# Antibody Fv variants against the PB1 domain of protein kinase C zeta

The target is the PB1 domain of human protein kinase C zeta type.

Target sequence: RVRLKAHYGGDIFITSVDAATTFEELCEEVRDMCRLHQQHPLTLKWVDSEGDPCTVSSQMELEEAFRLARQCRDEGLIIHVFPS

Starting Fv, with heavy and light chains each numbered sequentially: VH: QVQLVQSGAEVKKPGASVKVSCKGSGYKFDRGSLHWVRQAPGQRLEWIGEINLKKGKTYYNQKFKGRVTLTVDISASTAYMELSSLRSEDTAVYYCARWFWEDGDKDLTWVWGQGTLVTVSS VL: DVVMTQSPLSLPVTPGEPASISCRSSQSLPNDGGYTFLNWYLQKPGQSPQLLIYGVSRRASGVPDRFSGSGSGTDFTLKISRVEAEDVGVYYCMQNSKTPYTFGQGTKVEIK

Predicted starting complex, target first:
């Protein structure tokens, strides 16, 4: 299980996703918990161990973000949510 | 494959109620919103309302307030639209539908059910 | 309610020729962070409508590049660069910026 902290509009939304979560499922969860319109395009950036924002835009990039977060013994991902 | 499958056609008398079901498959039916839209013969499409599947929160077109109820049964992956106090002008094809992102959140589609014809006649 | 008005309502076309459909909203549709909630659907005979364009100009999944959308504010246009026989049906614009979400009357495109 991976804890997800989503930053949107000055708010922080917290949930857990499992390792089998697809990128599409993650984006749908993010739209839902941030109360974004389901058709709204979305850009996600996760924060790496150095504090740098890295775009995540595919299943492969999501799996890499999970892998890197585990390497740094982080209990989750910090994601910044941009509508567009 | 993502699908929305609706219940079959119904014939009702004025003043009755109808409950149309919409079963989702091919994806997790536990988040996002499901919309209901109708099309009367020869008329434009008309949005009835939506329900958030996880929270059950509903939003209705005020035209239908007091007559329409949207519900969801997450465990059955099924949503319902109930329309009461039916009139002849409620004769229409009723659709459930939702936005659905695919191909790494790059391609958007709008998935429709096959439609349910509701006929209101004496 | 935001009223969506399409023009023309009937559009006979010859295959291979361009087509253009206008959609006007009774209220300006806001540009929310670079996104405007204006969509186009095609309803082929006997079928559920299918999404063609979302966000004014973005093609939906599987939609060929002969379809394009443009516009802002109250005025929006769908263009088909070269009409094919499979493009016949009724085209609807739709706004989902302001509730209730509303559709235009439809434009019937048919081969003349």
């Amino acid at each position: 299980r991976v804890r997800l902290k989503a930053h949107y509009g000055g708010d922080i939304f917290i949930t857990s996703v499992d390792a089998a979560t697809t990128f599409e499922e993650l984006c749908e969860e993010v739209r839902d918990m941030c109360r974004l319109h389901q058709q709204h395009p979305l850009t996600l950036k996760w924060v790496d161990s150095e504090g740098d924002p890295c775009t995540v835009s595919s299943q492969m990039e999501l799996e890499e973000a999970f892998r890197l977060a585990r390497q740094c013994r982080d209990e989750g991902l910090i994601i910044h949510v941009f509508p567009s | 494959q993502v699908q929305l499958v609706q219940s079959g056609a119904e014939v009702k008398k004025p003043g009755a109620s109808v409950k149309v079901s919409c079963k989702g498959s091919g994806y997790k039916f536990d988040r996002g919103s499901l919309h209901w839209v109708r099309q009367a013969p020869g008329q434009r499409l008309e949005w009835i309302g939506e329900i958030n599947l996880k929270k059950g929160k509903t939003y209705y077109n005020q035209k239908f307030k007091g007559r329409v109820t949207l519900t969801v049964d997450i465990s059955a992956s099924t949503a319902y639209m109930e329309l009461s106090s039916l009139r002849s002008e409620d004769t229409a094809v009723y659709y459930c539908a939702r936005w659905f992102w695919e191909d790494g959140d790059k391609d958007l589609t709008w998935v429709w059910g096959q439609g349910t014809l509701v006929t209101v006649s004496s | 309610d935001v009223v969506m008005t399409q023009s023309p309502l009937s559009l006979p076309v010859t295959p291979g020729e361009p087509a253009s459909i206008s959609c006007r909203s009774s209220q300006s549709l806001p540009n929310d962070g670079g996104y405007t909630f204006l969509n186009w659907y095609l309803q082929k005979p006997g079928q559920s409508p299918q999404l063609l364009i979302y966000g004014v100009s973005r093609r939906a999944s599987g939609v060929p590049d002969r379809f394009s959308g443009s516009g802002s504010g109250t005025d929006f246009t769908l263009k088909i660069s070269r009409v094919e026989a499979e493009d016949v049906g009724v085209y609807y614009c739709m706004q989902n910026s302001k509730t209730p979400y509303t559709f235009g009357q439809g434009t019937k495109v048919e081969i003349k």

All structures and outcomes described here are computed predictions, and none has been tested in the laboratory.

Variant 1. Heavy K54N/E102Y/G104I scores below the starting design, which remains the parent, the best design so far and the base for the next swaps. In the parent, heavy K54 in CDR-H2 forms a salt bridge with target E29, whereas the shorter, neutral asparagine only grazes that glutamate. In CDR-H3, the backbone of heavy G104 hydrogen-bonds to target E24, and heavy E102 brushes the same residue. Neither replacement keeps a steady contact. Heavy R31 also loses its salt bridge with target E29. A looser hold on this acidic helix is a plausible cause, although the three swaps cannot be judged separately.

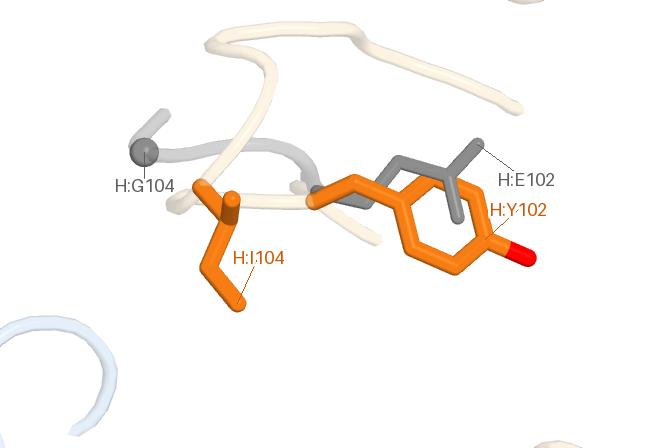
Heavy G104I and E102Y, with the old binder laid onto the new pose, old side chains in gray and new ones in orange; target residues, blue in the close-ups, are too distant to be drawn here. Here and below, any dashes link polar atoms that lie close in one sampled model; a bond that most other predictions lack is treated as absent in the text.

Variant 2. With heavy W101E and light N96Y, predicted affinity falls sharply, and the parent stays. Heavy W101 in CDR-H3 lies against target R31, Q39 and P41 and hydrogen-bonds to the backbone of target Q38. Light N96 in CDR-L3 hydrogen-bonds to target Q39. The variant cannot be placed reliably on the target, so its new contacts are unknown. Glutamate lacks both the broad ring and the hydrogen-bond donor of tryptophan, and tyrosine may be too large for the space the asparagine fills. Either swap, or both, could be responsible.

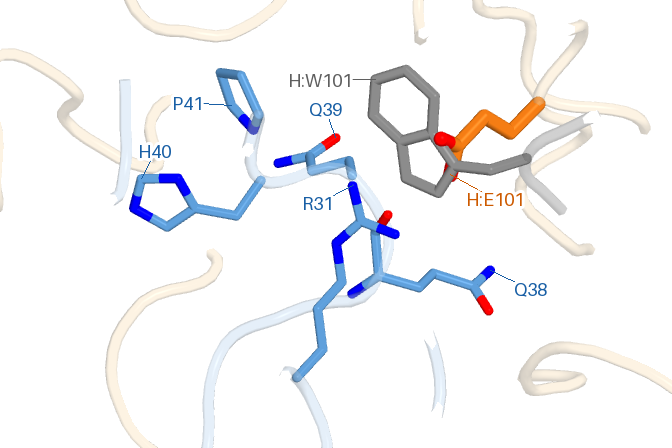
Heavy W101E, shown with target R31, Q38, Q39, H40 and P41.

Variant 3. Heavy W99T raises predicted affinity and becomes the new parent. The tryptophan, in CDR-H3, rests against target loop residues Q38 and Q39, while the much smaller threonine hardly reaches Q39. CDR-H1 contacts shift as well: heavy R31 now leans on target E24 and E25 but gives up its salt bridge with E29, and heavy D30 comes close to the like-charged target E25. These contacts do not readily explain the gain. One possibility is that the bulky ring crowds the target loop, so that removing it lets the rest of the interface settle.

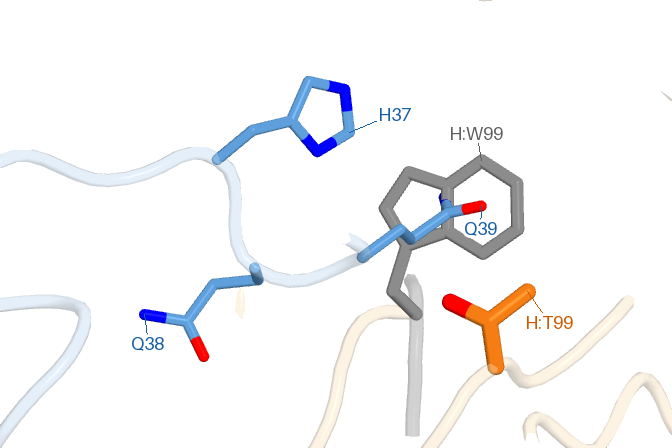
Heavy W99T beside target H37, Q38 and Q39.

Variant 4. Heavy S33P/N52R scores about level with the parent and is not carried forward. Heavy S33 in CDR-H1 has no lasting target contact, and proline there rests against target Q38. Heavy N52 in CDR-H2 only skims target E28, while the longer, positive arginine forms a salt bridge with target D32 and also lies against Q38. However, heavy K55 loses its own salt bridge and packing with target D32. The aspartate seems to trade one positive partner for another, which could leave little net benefit.

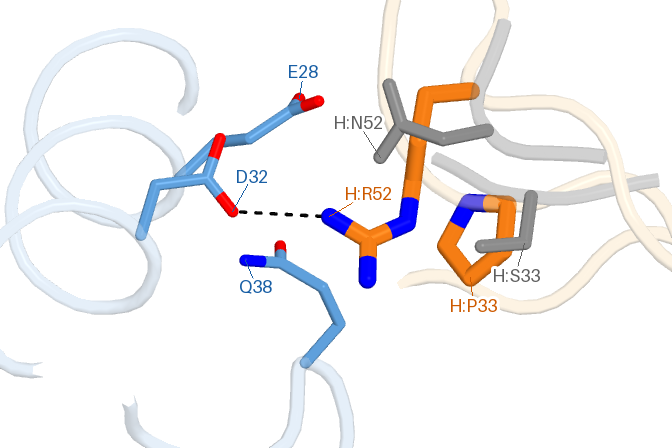
Heavy N52R and S33P with target E28, D32 and Q38.

Variant 5. Heavy G104W with light D32Q scores far below the parent, and both swaps are dropped. The original residues each hydrogen-bond through their backbone, heavy G104 to target E24 and light D32, in CDR-L1, to target H40. No trustworthy pose emerges for the variant. Glycine allows tight turns and close approaches that a large side chain can prevent, which would fit both this result and the one involving isoleucine in variant 1. Heavy G104 is changed alongside other residues in both cases, so that explanation remains tentative.

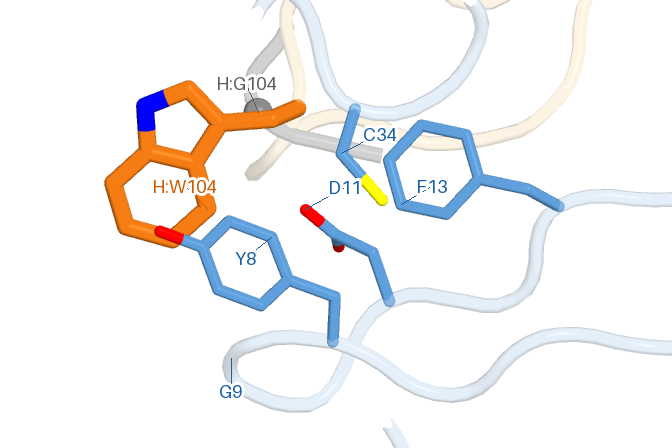
Heavy G104W, with the old binder laid onto the new pose and target Y8, G9, D11, F13 and C34 drawn.

Variant 6. Predicted affinity holds steady with heavy D105N and light Y35N, so the parent is retained. Heavy D105 in CDR-H3 sits against target F23 and C27 and forms a salt bridge with target R31. Asparagine, similar in shape but neutral, keeps the packing and hydrogen-bonds to the arginine instead. In CDR-L1, light N35 preserves the tyrosine's contact with target H40 and P41, and adds hydrogen bonds to H40 and to the backbone of target P83. Both positions may simply tolerate asparagine, or a gain at one may hide a loss at the other.

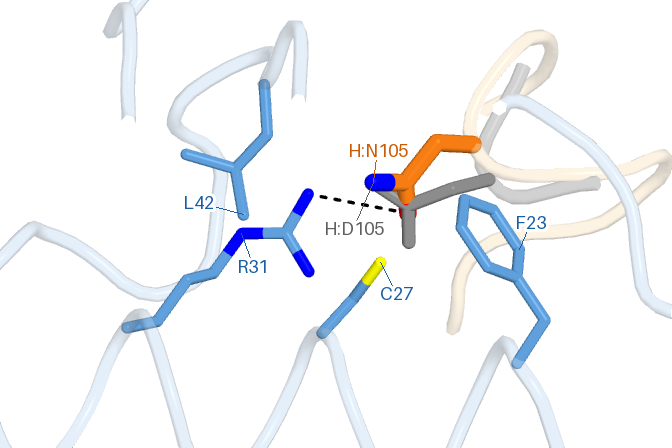
Heavy D105N among target F23, C27, R31 and L42.

Variant 7. Heavy D103K/L108Y, both in CDR-H3, roughly ties with the parent and is set aside. Heavy residue 103 makes only glancing contact with target E24, whether it is aspartate or lysine, so reversing the charge creates no salt bridge. Tyrosine at heavy 108 keeps the leucine's packing against target Q39 and adds a hydrogen bond to it. Some packing disappears elsewhere, including that of heavy W101 on target H40. A new hydrogen bond often replaces one to water, which may be why this one brings no evident advantage.

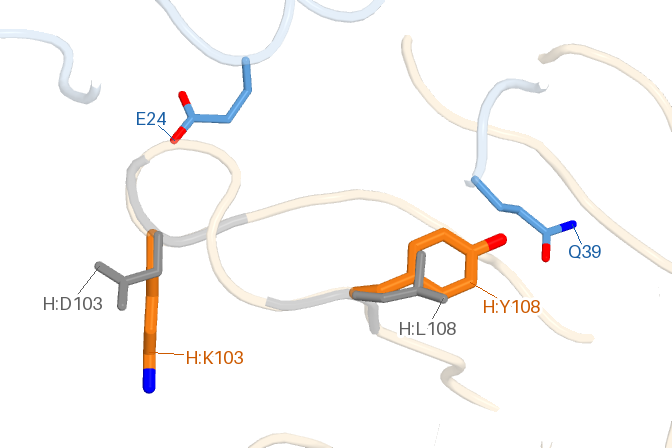
Heavy L108Y and D103K with target E24 and Q39.

Variant 8. Heavy S33P alone leaves predicted affinity essentially unchanged, and serine stays. As in variant 4, the proline ring meets target Q38, and heavy T99 packs against target Q39. Heavy R31 gains a salt bridge with target E28, while heavy K55 loses one with target E29. CDR-H1 evidently accommodates proline here, but the added packing appears too small to matter or is offset by the other shifts.

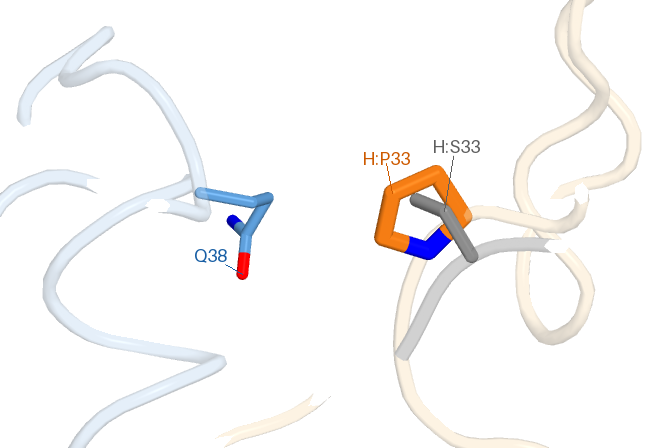
Heavy S33P next to target Q38.

Variant 9. Heavy D105A scores on a par with the parent and is not adopted. Alanine removes the salt bridge with target R31 and leaves only faint contact with target F23, C27, R31 and L42. Elsewhere, heavy W110 gains a hydrogen bond to target Q39, which may compensate. Together with variant 6, this suggests that the charge at heavy 105 is dispensable. A salt bridge can look important in a structure yet contribute little, because both charged groups must shed water to form it.

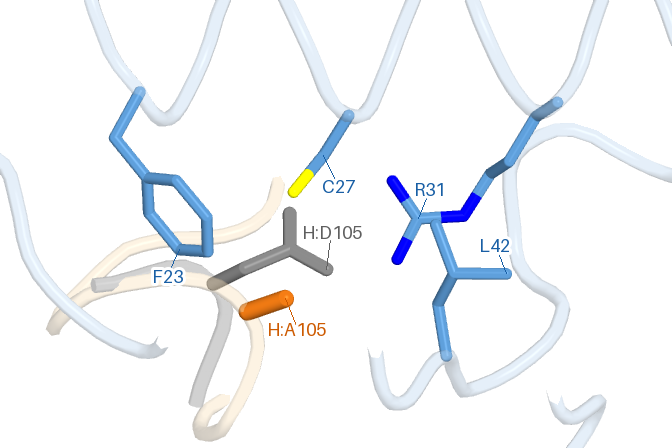
Heavy D105A with target F23, C27, R31 and L42.

Variant 10. Predicted affinity falls with heavy R31Q, so the parent keeps its arginine. This CDR-H1 residue lies along target E24 and E25, whereas glutamine only brushes E24 and E28. Heavy W101 also loses its packing against target H40. As this is a single swap, the loss can be assigned to it. The likely reason is that a long, positive side chain suits this glutamate-rich face of the helix, offering both packing and general electrostatic attraction.

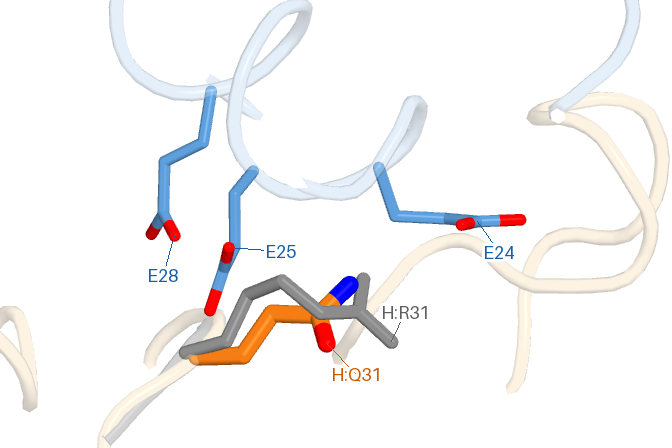
Heavy R31Q facing target E24, E25 and E28.

Variant 11. Heavy N52R with light G33N scores above the parent, and both swaps are carried forward. Where heavy N52 scarcely reaches target E28, arginine forms salt bridges with target E28 and D32 and rests against Q38. In CDR-L1, light G33N exchanges a backbone hydrogen bond to target S84 for packing against P83, and neighbouring light D32 gains packing against target H40. Unlike in variant 4, heavy K55 keeps its salt bridge with target D32, so the arginine may now add to the charge pairing. Still, heavy N52R gives no gain in that earlier variant and light G33N is not tested alone, so the credit belongs to the pair.

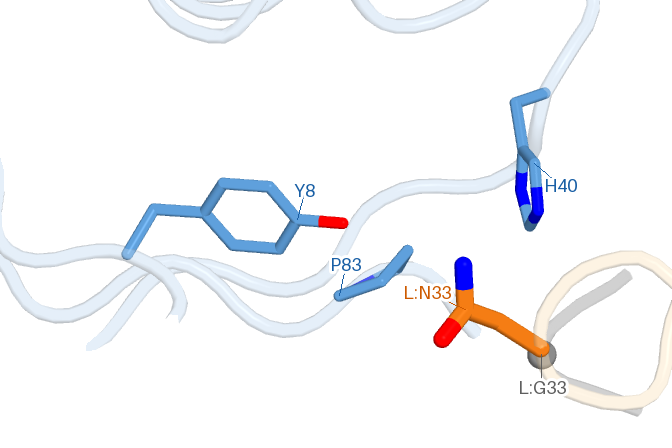
Light G33N with target Y8, H40 and P83.

Variant 12. Light P30L makes no appreciable difference to predicted affinity, and the parent stands. Neither proline nor leucine at this CDR-L1 position touches the target consistently. Nearby, light N31 and N33 gain hydrogen bonds to target H40, while light D32 loses its backbone hydrogen bond to it. Removing the rigid proline may let the loop hold the same histidine in a different but comparable way.

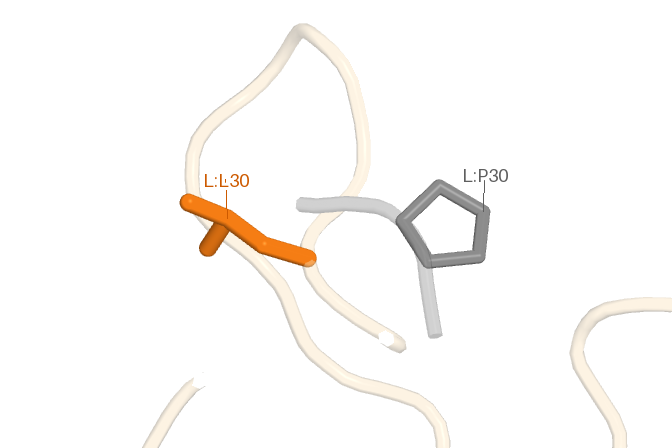
Light P30L, with no target residue near enough to be drawn.

Variant 13. Heavy K55Y scores about the same as the parent, which is kept. The lysine in CDR-H2 forms a salt bridge with target D32, and tyrosine instead lays its ring against that residue. Heavy K28 gains a salt bridge with target E25, and heavy W101 loses its packing on target H40. The exchange of charge pairing for packing seems roughly even, perhaps because heavy R52 already supplies a positive charge near target D32.

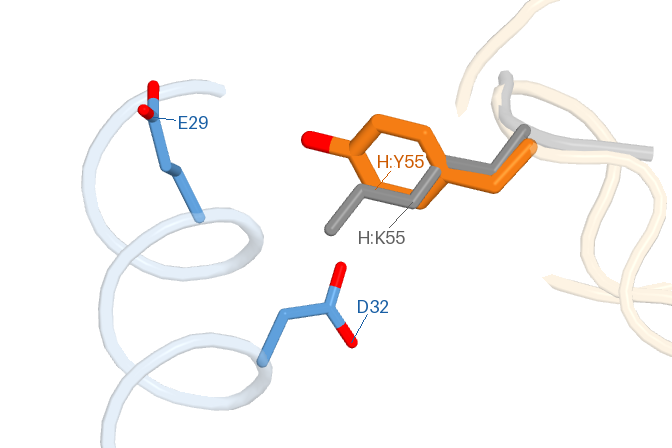
Heavy K55Y beside target E29 and D32.

Variant 14. Heavy K55Y/T99P lowers predicted affinity, leaving the parent in place. The salt bridge from heavy 55 to target D32 is again lost, and this time the tyrosine only grazes the aspartate. Heavy P99 packs against target Q39, which threonine hardly reaches, and heavy R31 moves from target E24 and E25 to E28. Since heavy K55Y alone is neutral, adding the proline appears costly in this setting. It may constrain CDR-H3 and shift the pose enough to leave the tyrosine poorly seated.

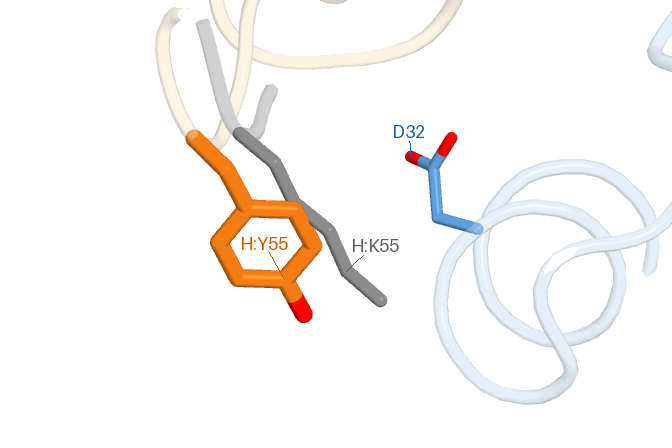
Heavy K55Y and target D32, with the old binder laid onto the new pose.

Variant 15. With heavy K55Y/K57D/T99P, predicted affinity rises slightly over the parent, and all three swaps are kept. Heavy K57 in CDR-H2 has no steady target contact, but aspartate there forms a salt bridge with target R35. Heavy Y55 gives up the lysine's salt bridge and lies across target D32, M33 and R35, while heavy P99 again packs against target Q39. The only difference from variant 14 is heavy K57D, so that swap accounts for the recovery in this background. Replacing a positive charge with a negative one near target R35 plausibly draws the loop in and helps seat the tyrosine. Whether the aspartate needs the other two swaps is untested.

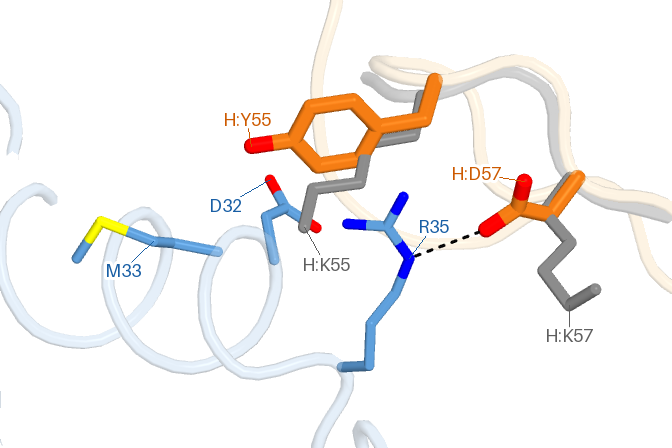
Heavy K55Y and K57D with target D32, M33 and R35, the old binder laid onto the new pose.

The best design overall is variant 15, which differs from the start by heavy N52R/K55Y/K57D/W99P and light G33N. Its predicted affinity is far above that of the starting design, and its interface is modelled with moderate confidence.

Final sequence: VH: QVQLVQSGAEVKKPGASVKVSCKGSGYKFDRGSLHWVRQAPGQRLEWIGEIRLKYGDTYYNQKFKGRVTLTVDISASTAYMELSSLRSEDTAVYYCARPFWEDGDKDLTWVWGQGTLVTVSS VL: DVVMTQSPLSLPVTPGEPASISCRSSQSLPNDNGYTFLNWYLQKPGQSPQLLIYGVSRRASGVPDRFSGSGSGTDFTLKISRVEAEDVGVYYCMQNSKTPYTFGQGTKVEIK

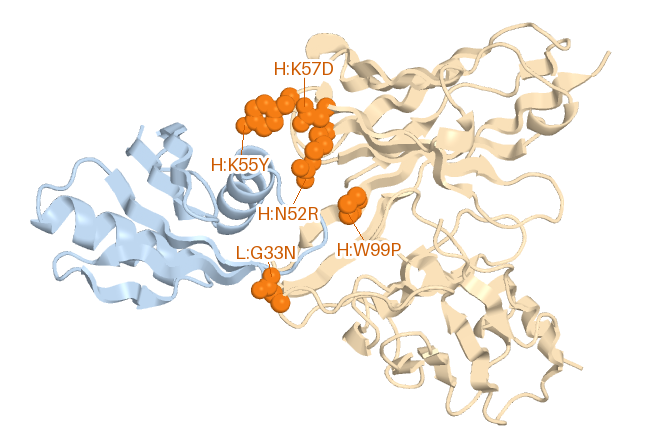
The whole final complex, with the target in pale blue, the binder in pale orange and the side chains that differ from the start as orange spheres.

The predictions favor a binder that engages two neighbouring surfaces of this target. The first is the acidic helix bearing target E24, E25, E28, E29 and D32, which suits long, positive side chains. Heavy R31 has the most direct support, while heavy K54 and R98 supply salt bridges to target E29 and E28. Heavy R52 is favored together with light G33N, although in the final model it hydrogen-bonds to the backbone of target L36 in place of its earlier salt bridges. Just past the helix, at target R35, the charge preference reverses: aspartate is favored at heavy 57, with tyrosine at heavy 55 packing alongside.

The second surface is the target loop from H37 to P41, which is held by aromatic and amide side chains. Heavy W101 and light Y35 and F37 cover it, and target Q39 is surrounded by packing from heavy L108 and hydrogen bonds from heavy W110 and light N39 and N96. At heavy 99, the smaller threonine is favored over tryptophan, while proline comes out ahead only in the combination that includes heavy D57.

The predictions argue against replacing heavy R31 with glutamine. Less certainly, because the swaps come in groups, they also disfavor bulk at heavy G104, loss of the charge at heavy K54, and disturbing heavy W101, light N96 or light D32. Heavy 33, 103, 105 and 108 and light 30 and 35 accept the swaps tried, alone or in pairs, without a predicted gain, so an added contact at those positions is not enough reason to keep a swap.